# Changing a nanobody against a MaoC-like protein

A histidine on a β-strand, with both aliphatic and charged neighbours, marks the site considered here on a MaoC-like domain-containing protein from Myxococcota.

Target: MPIPDDFEQESLYAPSQWYVHDVLEIDRDGDRVVALIDTNRIGELVEAQRPWPGHEPHLPGAVAIQVTGTLGNLHALYVLGLKASEGWVGYGTHVRDARFRKMGRIGPPIHATLTATRKRQMQGVWFVNYRFVFEQDGEPVYESEQTAAWRRHPGAAS

Starting nanobody: QVQLQESGGGLVQAGGSLRLSCAASGITVSTNILAWYRQTPGKQRERIAIIRLSGKINYVDSVKGRFTISRDDAKNTMYLQMNSLIPEDTAVYYCNLVKPSEFSPSEFWGRGTQVTVSS

Co-folded model of the target and the binder:
Amino acid sequence: MPIPDDFEQESLYAPSQWYVHDVLEIDRDGDRVVALIDTNRIGELVEAQRPWPGHEPHLPGAVAIQVTGTLGNLHALYVLGLKASEGWVGYGTHVRDARFRKMGRIGPPIHATLTATRKRQMQGVWFVNYRFVFEQDGEPVYESEQTAAWRRHPGAAS
Amino acid sequence: QVQLQESGGGLVQAGGSLRLSCAASGITVSTNILAWYRQTPGKQRERIAIIRLSGKINYVDSVKGRFTISRDDAKNTMYLQMNSLIPEDTAVYYCNLVKPSEFSPSEFWGRGTQVTVSS
């Protein structure tokens, strides 16, 4: 399935900054999102990499972090039902245990998995803990534990 | 130990048909995301067909209407039926299985099988 049709209407970033090119699964019962990064369509952040010796084209760390945000947005919208059009926005609060296990290469696809390991609502705010694992050619290239807070700003739609 | 083994490749004349098979061992095809990729020399690997966990199937435009992805859960095998082959279909074809999991490993590849379409 390509990116769901209504994600552009509700996403916190424009499509050029998603860096996710397909959604393979959204599992509401397991709180899991599996997506694909087409490393050949990352664009400027790869194209700007200077070809110094030993500096081969690779997945930028900034893109990996941005993808965790896109996955969090997909989970918030399609699992938690949190729509930006209804005033919901989310912000990362912590990034823990981020590891760049192996350099992500340009060419082979990367499969990126979010699992929400804890979620709770307190005083109208959703607090979510995530685990991220990105793999390329069967090997981990990025993993982290992260948290976010999602808050409703009722002036937008109510 | 998870293993994916492609078969059914070979040389075929334009307009002909081939059926590729990918036998899985150590993992089941029925509970996972299944795909076929292909790669020509000097070009990037392209996903051409996918069966999602929901059972929904997608194809890239260049093969839509000519190729059919399927699976046989009893034989633990996925297939790619390729009809109306053209020389541009010449490539190494790879099967791919993605197991959604919070722990590695979560994706597996076959070694590939060559398909050559002669004019």

All structures and outcomes are computed, and none is confirmed by experiment. Numbering runs sequentially along each chain, with no antibody scheme. Every change is made to the binder, on the running best.

## Step 1: arginine in place of Ser101, glutamine in place of Glu107

Both positions lie in CDR3, with no assignable contacts because the starting design docks uncertainly. The pair reduces predicted target engagement and is dropped. The variant's placement is also uncertain, so contacts offer no explanation.

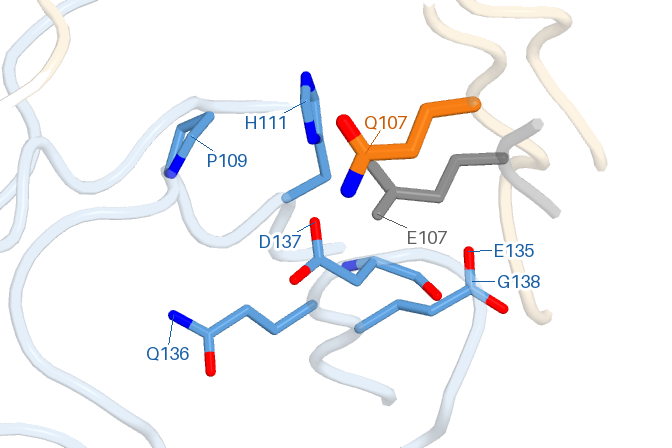
Glutamine (orange) in place of Glu107 (gray), with target residues including His111, Glu135 and Asp137 in blue. In every panel, a dashed line is a polar contact in that particular model; the discussion ignores those that don't recur across predictions.

## Step 2: arginine in place of Glu102

This CDR3 glutamate has no known partner. With its charge reversed, the nanobody is predicted to end up binding worse. No dependable pose emerges to say why, and the starting design stays.

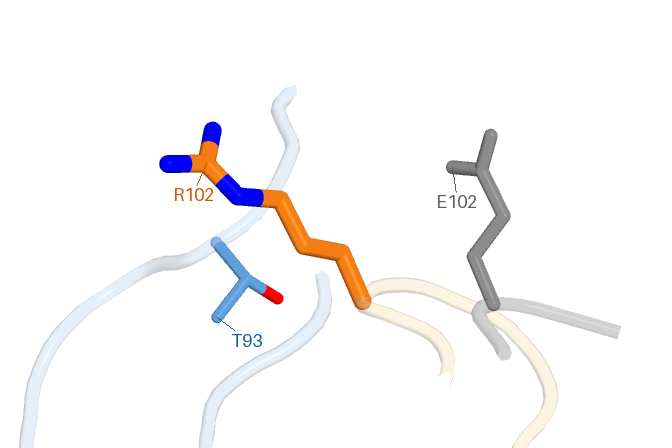
Arginine in place of Glu102 with target Thr93, the old binder overlaid on the new pose.

## Step 3: asparagine in place of Arg52

Arg52, in CDR2, likewise has no settled contacts. Where asparagine replaces it, modelled affinity slips. The complex remains too uncertain to interpret, and arginine is retained.

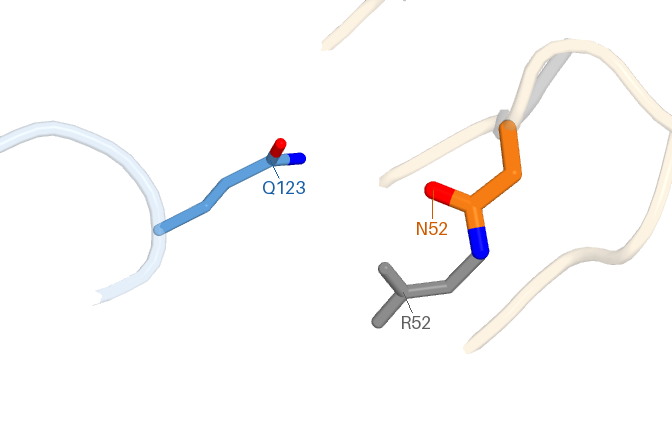
Asparagine in place of Arg52 with target Gln123, the old binder overlaid on the new pose.

## Step 4: arginine in place of Ser101

Ser101, still without a defined partner, now changes alone. Set against the running best, this variant is a stronger predicted binder and is carried forward. The backbone of Arg101 hydrogen-bonds to target Arg32, so its side chain may help indirectly, by shaping the loop. By comparison, Gln107 looks like the liability in step 1.

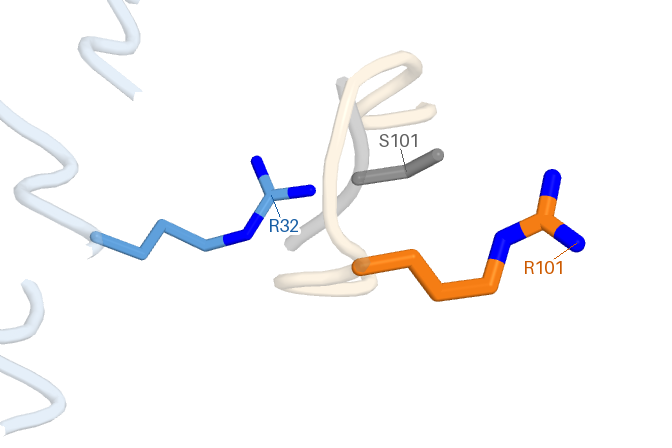
Arginine in place of Ser101, with target Arg32.

## Step 5: threonine in place of Arg101, aspartate in place of Ser106

In CDR3, Arg101 holds that backbone bond, while Ser106 grazes target Glu135. The changes render the binder far less potent in the model, and both are discarded. The pose becomes unreliable. Aspartate might repel Glu135, or threonine might unsettle the loop, but neither effect is isolated.

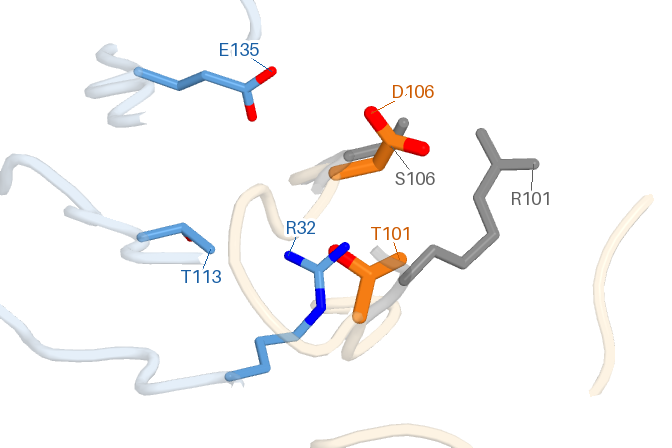
Threonine in place of Arg101 and aspartate in place of Ser106, overlaid on the earlier pose with target Arg32, Thr113 and Glu135.

## Step 6: leucine in place of Val98, serine in place of Glu107

In CDR3, Val98 rests against target His111. Glu107 lies against target His111, Glu135 and Gly138, hydrogen-bonding to the histidine and the backbone of Gln136 through Gly138. Adding these changes is expected to tighten binding, and both are kept.

Leu98 maintains the histidine contact, and Ser107 bonds to Glu135 and the Gly138 backbone. At target Asp137, binder Trp109 trades packing for a hydrogen bond and binder Arg45 loses a salt bridge. A fuller fit at 98 or less acidity near the target's carboxylates could be responsible.

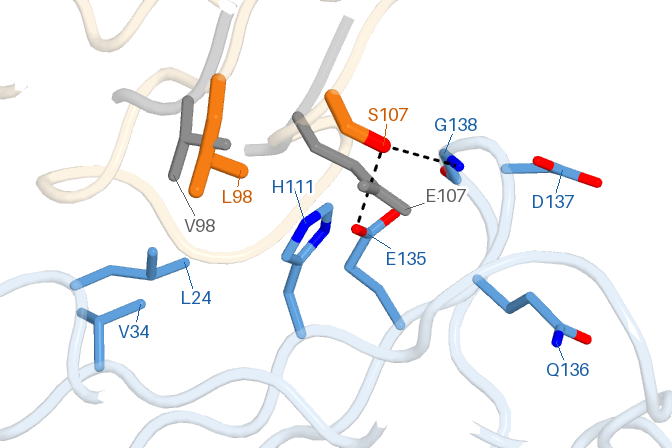
Leucine in place of Val98 and serine in place of Glu107, with target residues including His111, Glu135 and Gly138.

## Step 7: arginine in place of Glu102

Glu102 makes no lasting contact in the current pose. The charge reversal improves computed engagement and is adopted. The Arg102 backbone bonds to target Thr115, and binder Arg45 regains its salt bridge, although Ser107 loses both bonds just described. The same change hurt in step 2, suggesting that its value depends on the surrounding loop.

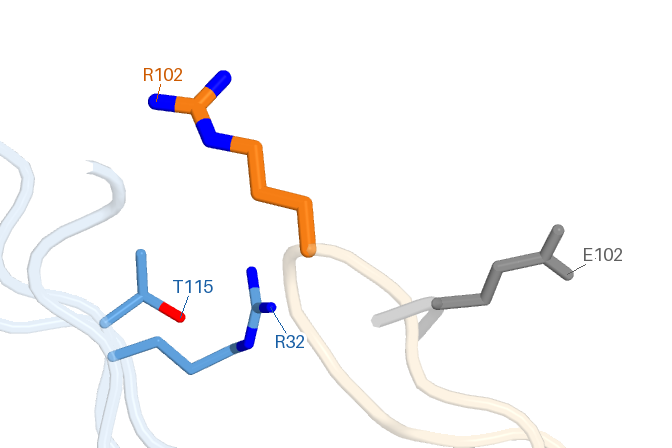
Arginine in place of Glu102 with target Arg32 and Thr115, the old binder overlaid on the new pose.

## Step 8: glutamate in place of Pro105

This CDR3 proline only brushes target Val34, His111, Thr113 and Glu135. With glutamate, the nanobody ends up binding far worse in the prediction, so proline stays. No reliable pose survives, plausibly because a carboxylate suits neither nonpolar Val34 nor acidic Glu135.

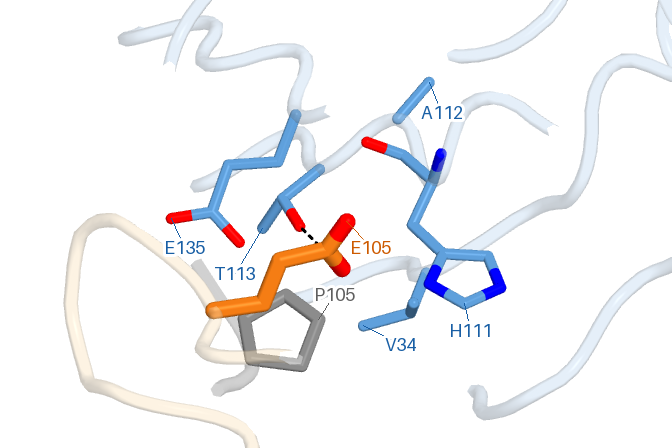
Glutamate in place of Pro105, with target Val34, His111, Ala112, Thr113 and Glu135.

## Step 9: isoleucine in place of Pro105

Pro105 starts with the same light contacts. Where isoleucine replaces it, predicted affinity climbs sharply, giving a new running best. Ile105 packs against target Val34 and His111. The backbones of binder Arg102 and Ser104 gain bonds to target Arg32, and Ser107 recovers its bond to target Glu135. The branched hydrocarbon probably fills space that proline left open, and a freer backbone may help seat the loop.

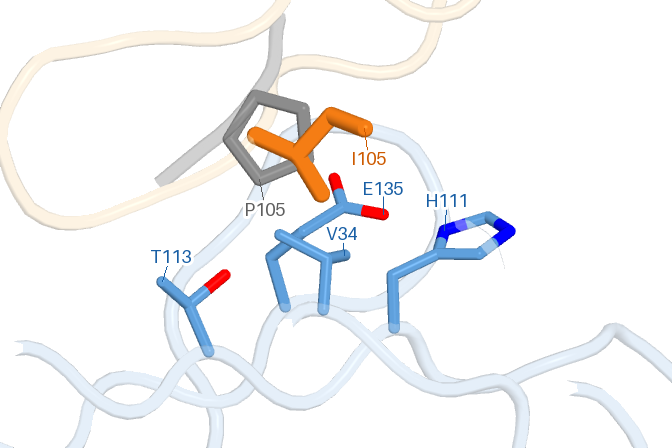
Isoleucine in place of Pro105, with target Val34, His111, Thr113 and Glu135.

## Step 10: aspartate in place of Phe103

Phe103, in CDR3, leans on target Thr115 and Arg131. The aspartate variant is predicted to be a roughly equivalent binder and is not adopted. Asp103 stays against Arg131 and adds a salt bridge to it. That may offset the loss of Thr115 contacts from both this position and binder Arg102.

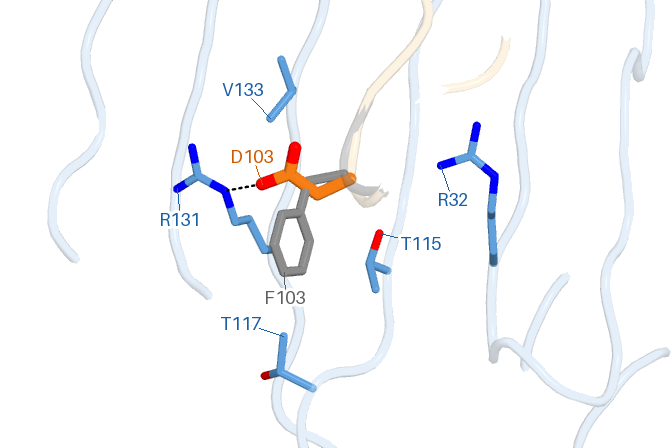
Aspartate in place of Phe103, with target residues including Thr115 and Arg131.

## Step 11: asparagine in place of Leu98

Leu98 sits against target His111. Asparagine renders modelled binding much weaker, and leucine remains. Though similar in size, the polar side chain hardly reaches the histidine. Binder Arg102 and Ser104 also lose their bonds to target Arg32, suggesting that nonpolar packing here supports the wider loop.

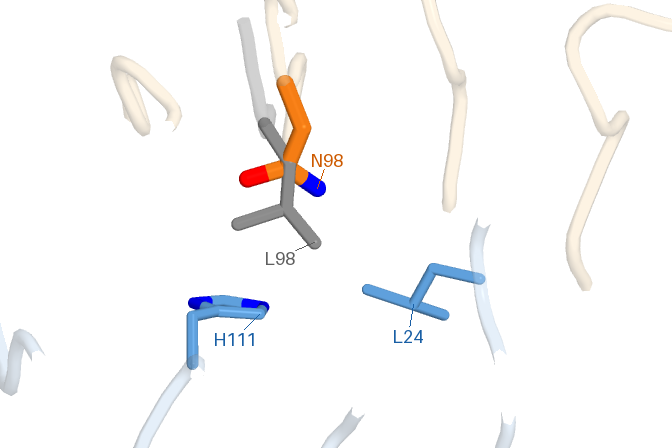
Asparagine in place of Leu98, with target Leu24 and His111.

## Step 12: tryptophan in place of both Arg52 and Arg101

Arg52 forms a salt bridge with target Asp22, touches target Met1 and bonds to its backbone. Arg101 bonds through its own backbone to target Arg32. Adding the tryptophans is expected to weaken binding greatly, and neither is kept. Docking turns uncertain, perhaps through lost charge or added bulk at either position.

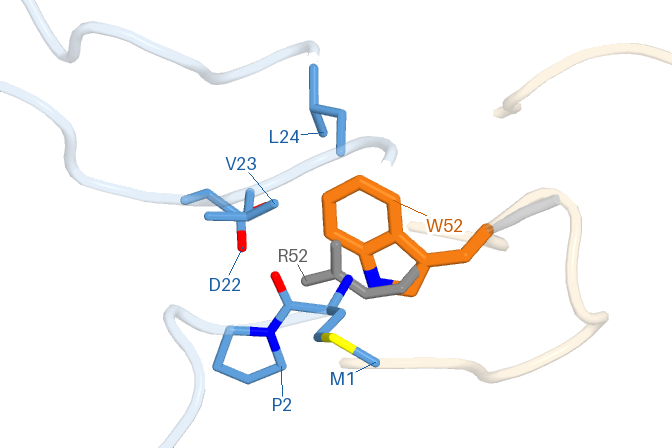
Tryptophan in place of Arg52, overlaid on the earlier pose with target residues including Met1 and Asp22.

## Step 13: phenylalanine in place of Leu98

The leucine against target His111 now becomes aromatic. Predicted engagement falls steeply, and the change is dropped. Phe98 reaches target Leu24 as well as His111, but binder Tyr37 leaves target Pro109, and Arg102 and Ser104 release target Arg32. The larger ring may wedge the binder out of position.

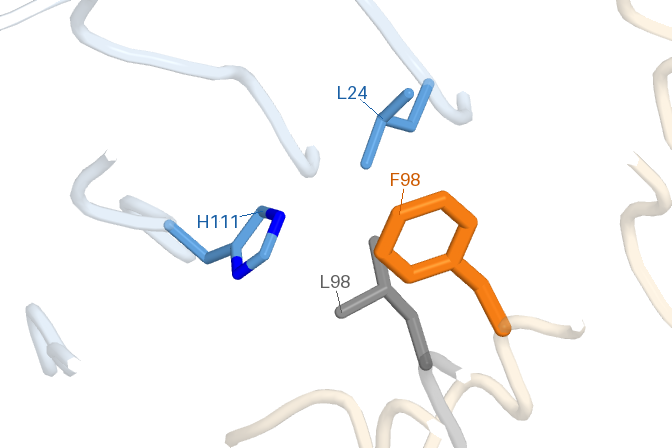
Phenylalanine in place of Leu98, with target Leu24 and His111.

## Step 14: asparagine in place of Ser107

In the running best, Ser107 hydrogen-bonds to target Glu135 and the Gly138 backbone. With asparagine, computed binding ends up worse, so serine stays. Asn107 merely skims target His111 and Asp137, and binder Arg102 and Ser104 again lose their Arg32 bonds. The longer amide probably cannot reproduce the hydroxyl's geometry.

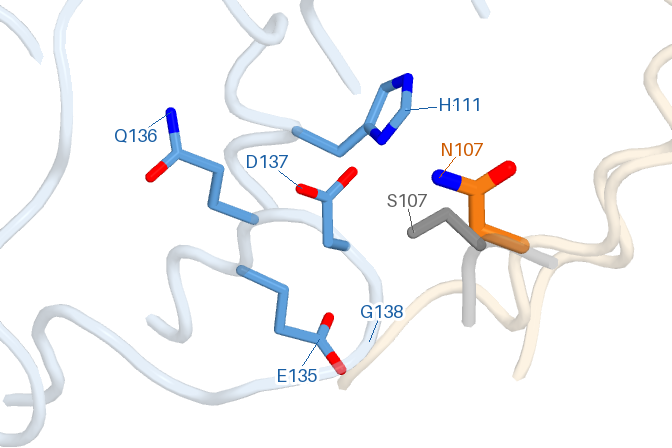
Asparagine in place of Ser107, with target residues including His111, Glu135 and Asp137.

## Step 15: leucine in place of Phe103

Phe103 still rests on target Thr115 and Arg131. Where leucine replaces it, predicted affinity is about preserved, and phenylalanine is retained. Leu103 touches only Thr115, which loses its bond to binder Arg102. Together with step 10, this suggests the ring is dispensable.

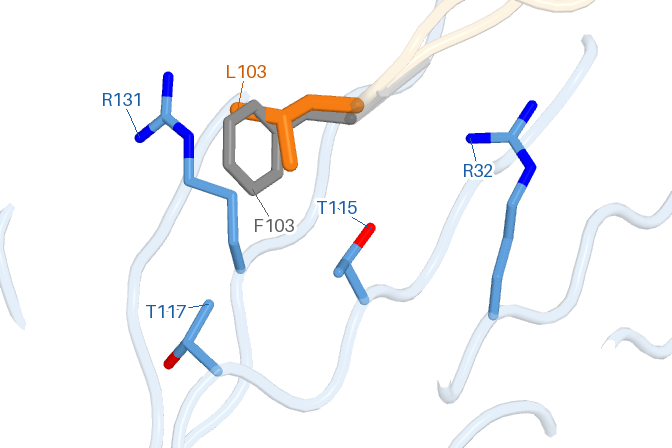
Leucine in place of Phe103, with target Arg32, Thr115, Thr117 and Arg131.

## The resulting design

The overall best comes from step 9 and carries Leu98, Arg101, Arg102, Ile105 and Ser107. It has a confidently modelled interface and is predicted to bind far better than the start.

Final nanobody: QVQLQESGGGLVQAGGSLRLSCAASGITVSTNILAWYRQTPGKQRERIAIIRLSGKINYVDSVKGRFTISRDDAKNTMYLQMNSLIPEDTAVYYCNLLKPRRFSISSFWGRGTQVTVSS

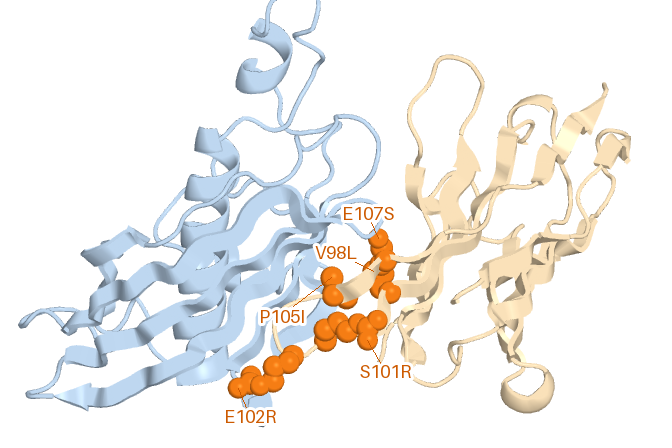
The whole complex, with the target pale blue, the binder pale orange and changed side chains as orange spheres.

## What this target wants

The predictions favor medium-sized aliphatic side chains around target His111: leucine at binder position 98, and isoleucine at 105, which also covers target Val34. They favor a small hydroxyl at 107 beside target Glu135, and arginines at 101 and 102, in a loop that meets target Arg32 through its backbone. Position 103 accepts phenylalanine, leucine or aspartate.

Outside CDR3, binder Arg47 and Arg52 pair with target Asp22, while binder Tyr37 and Trp109 cover target Pro109, though the framework positions are untested.

The predictions disfavor asparagine or phenylalanine at 98, glutamate at 105 and amides at 107, along with both double changes that remove Arg101.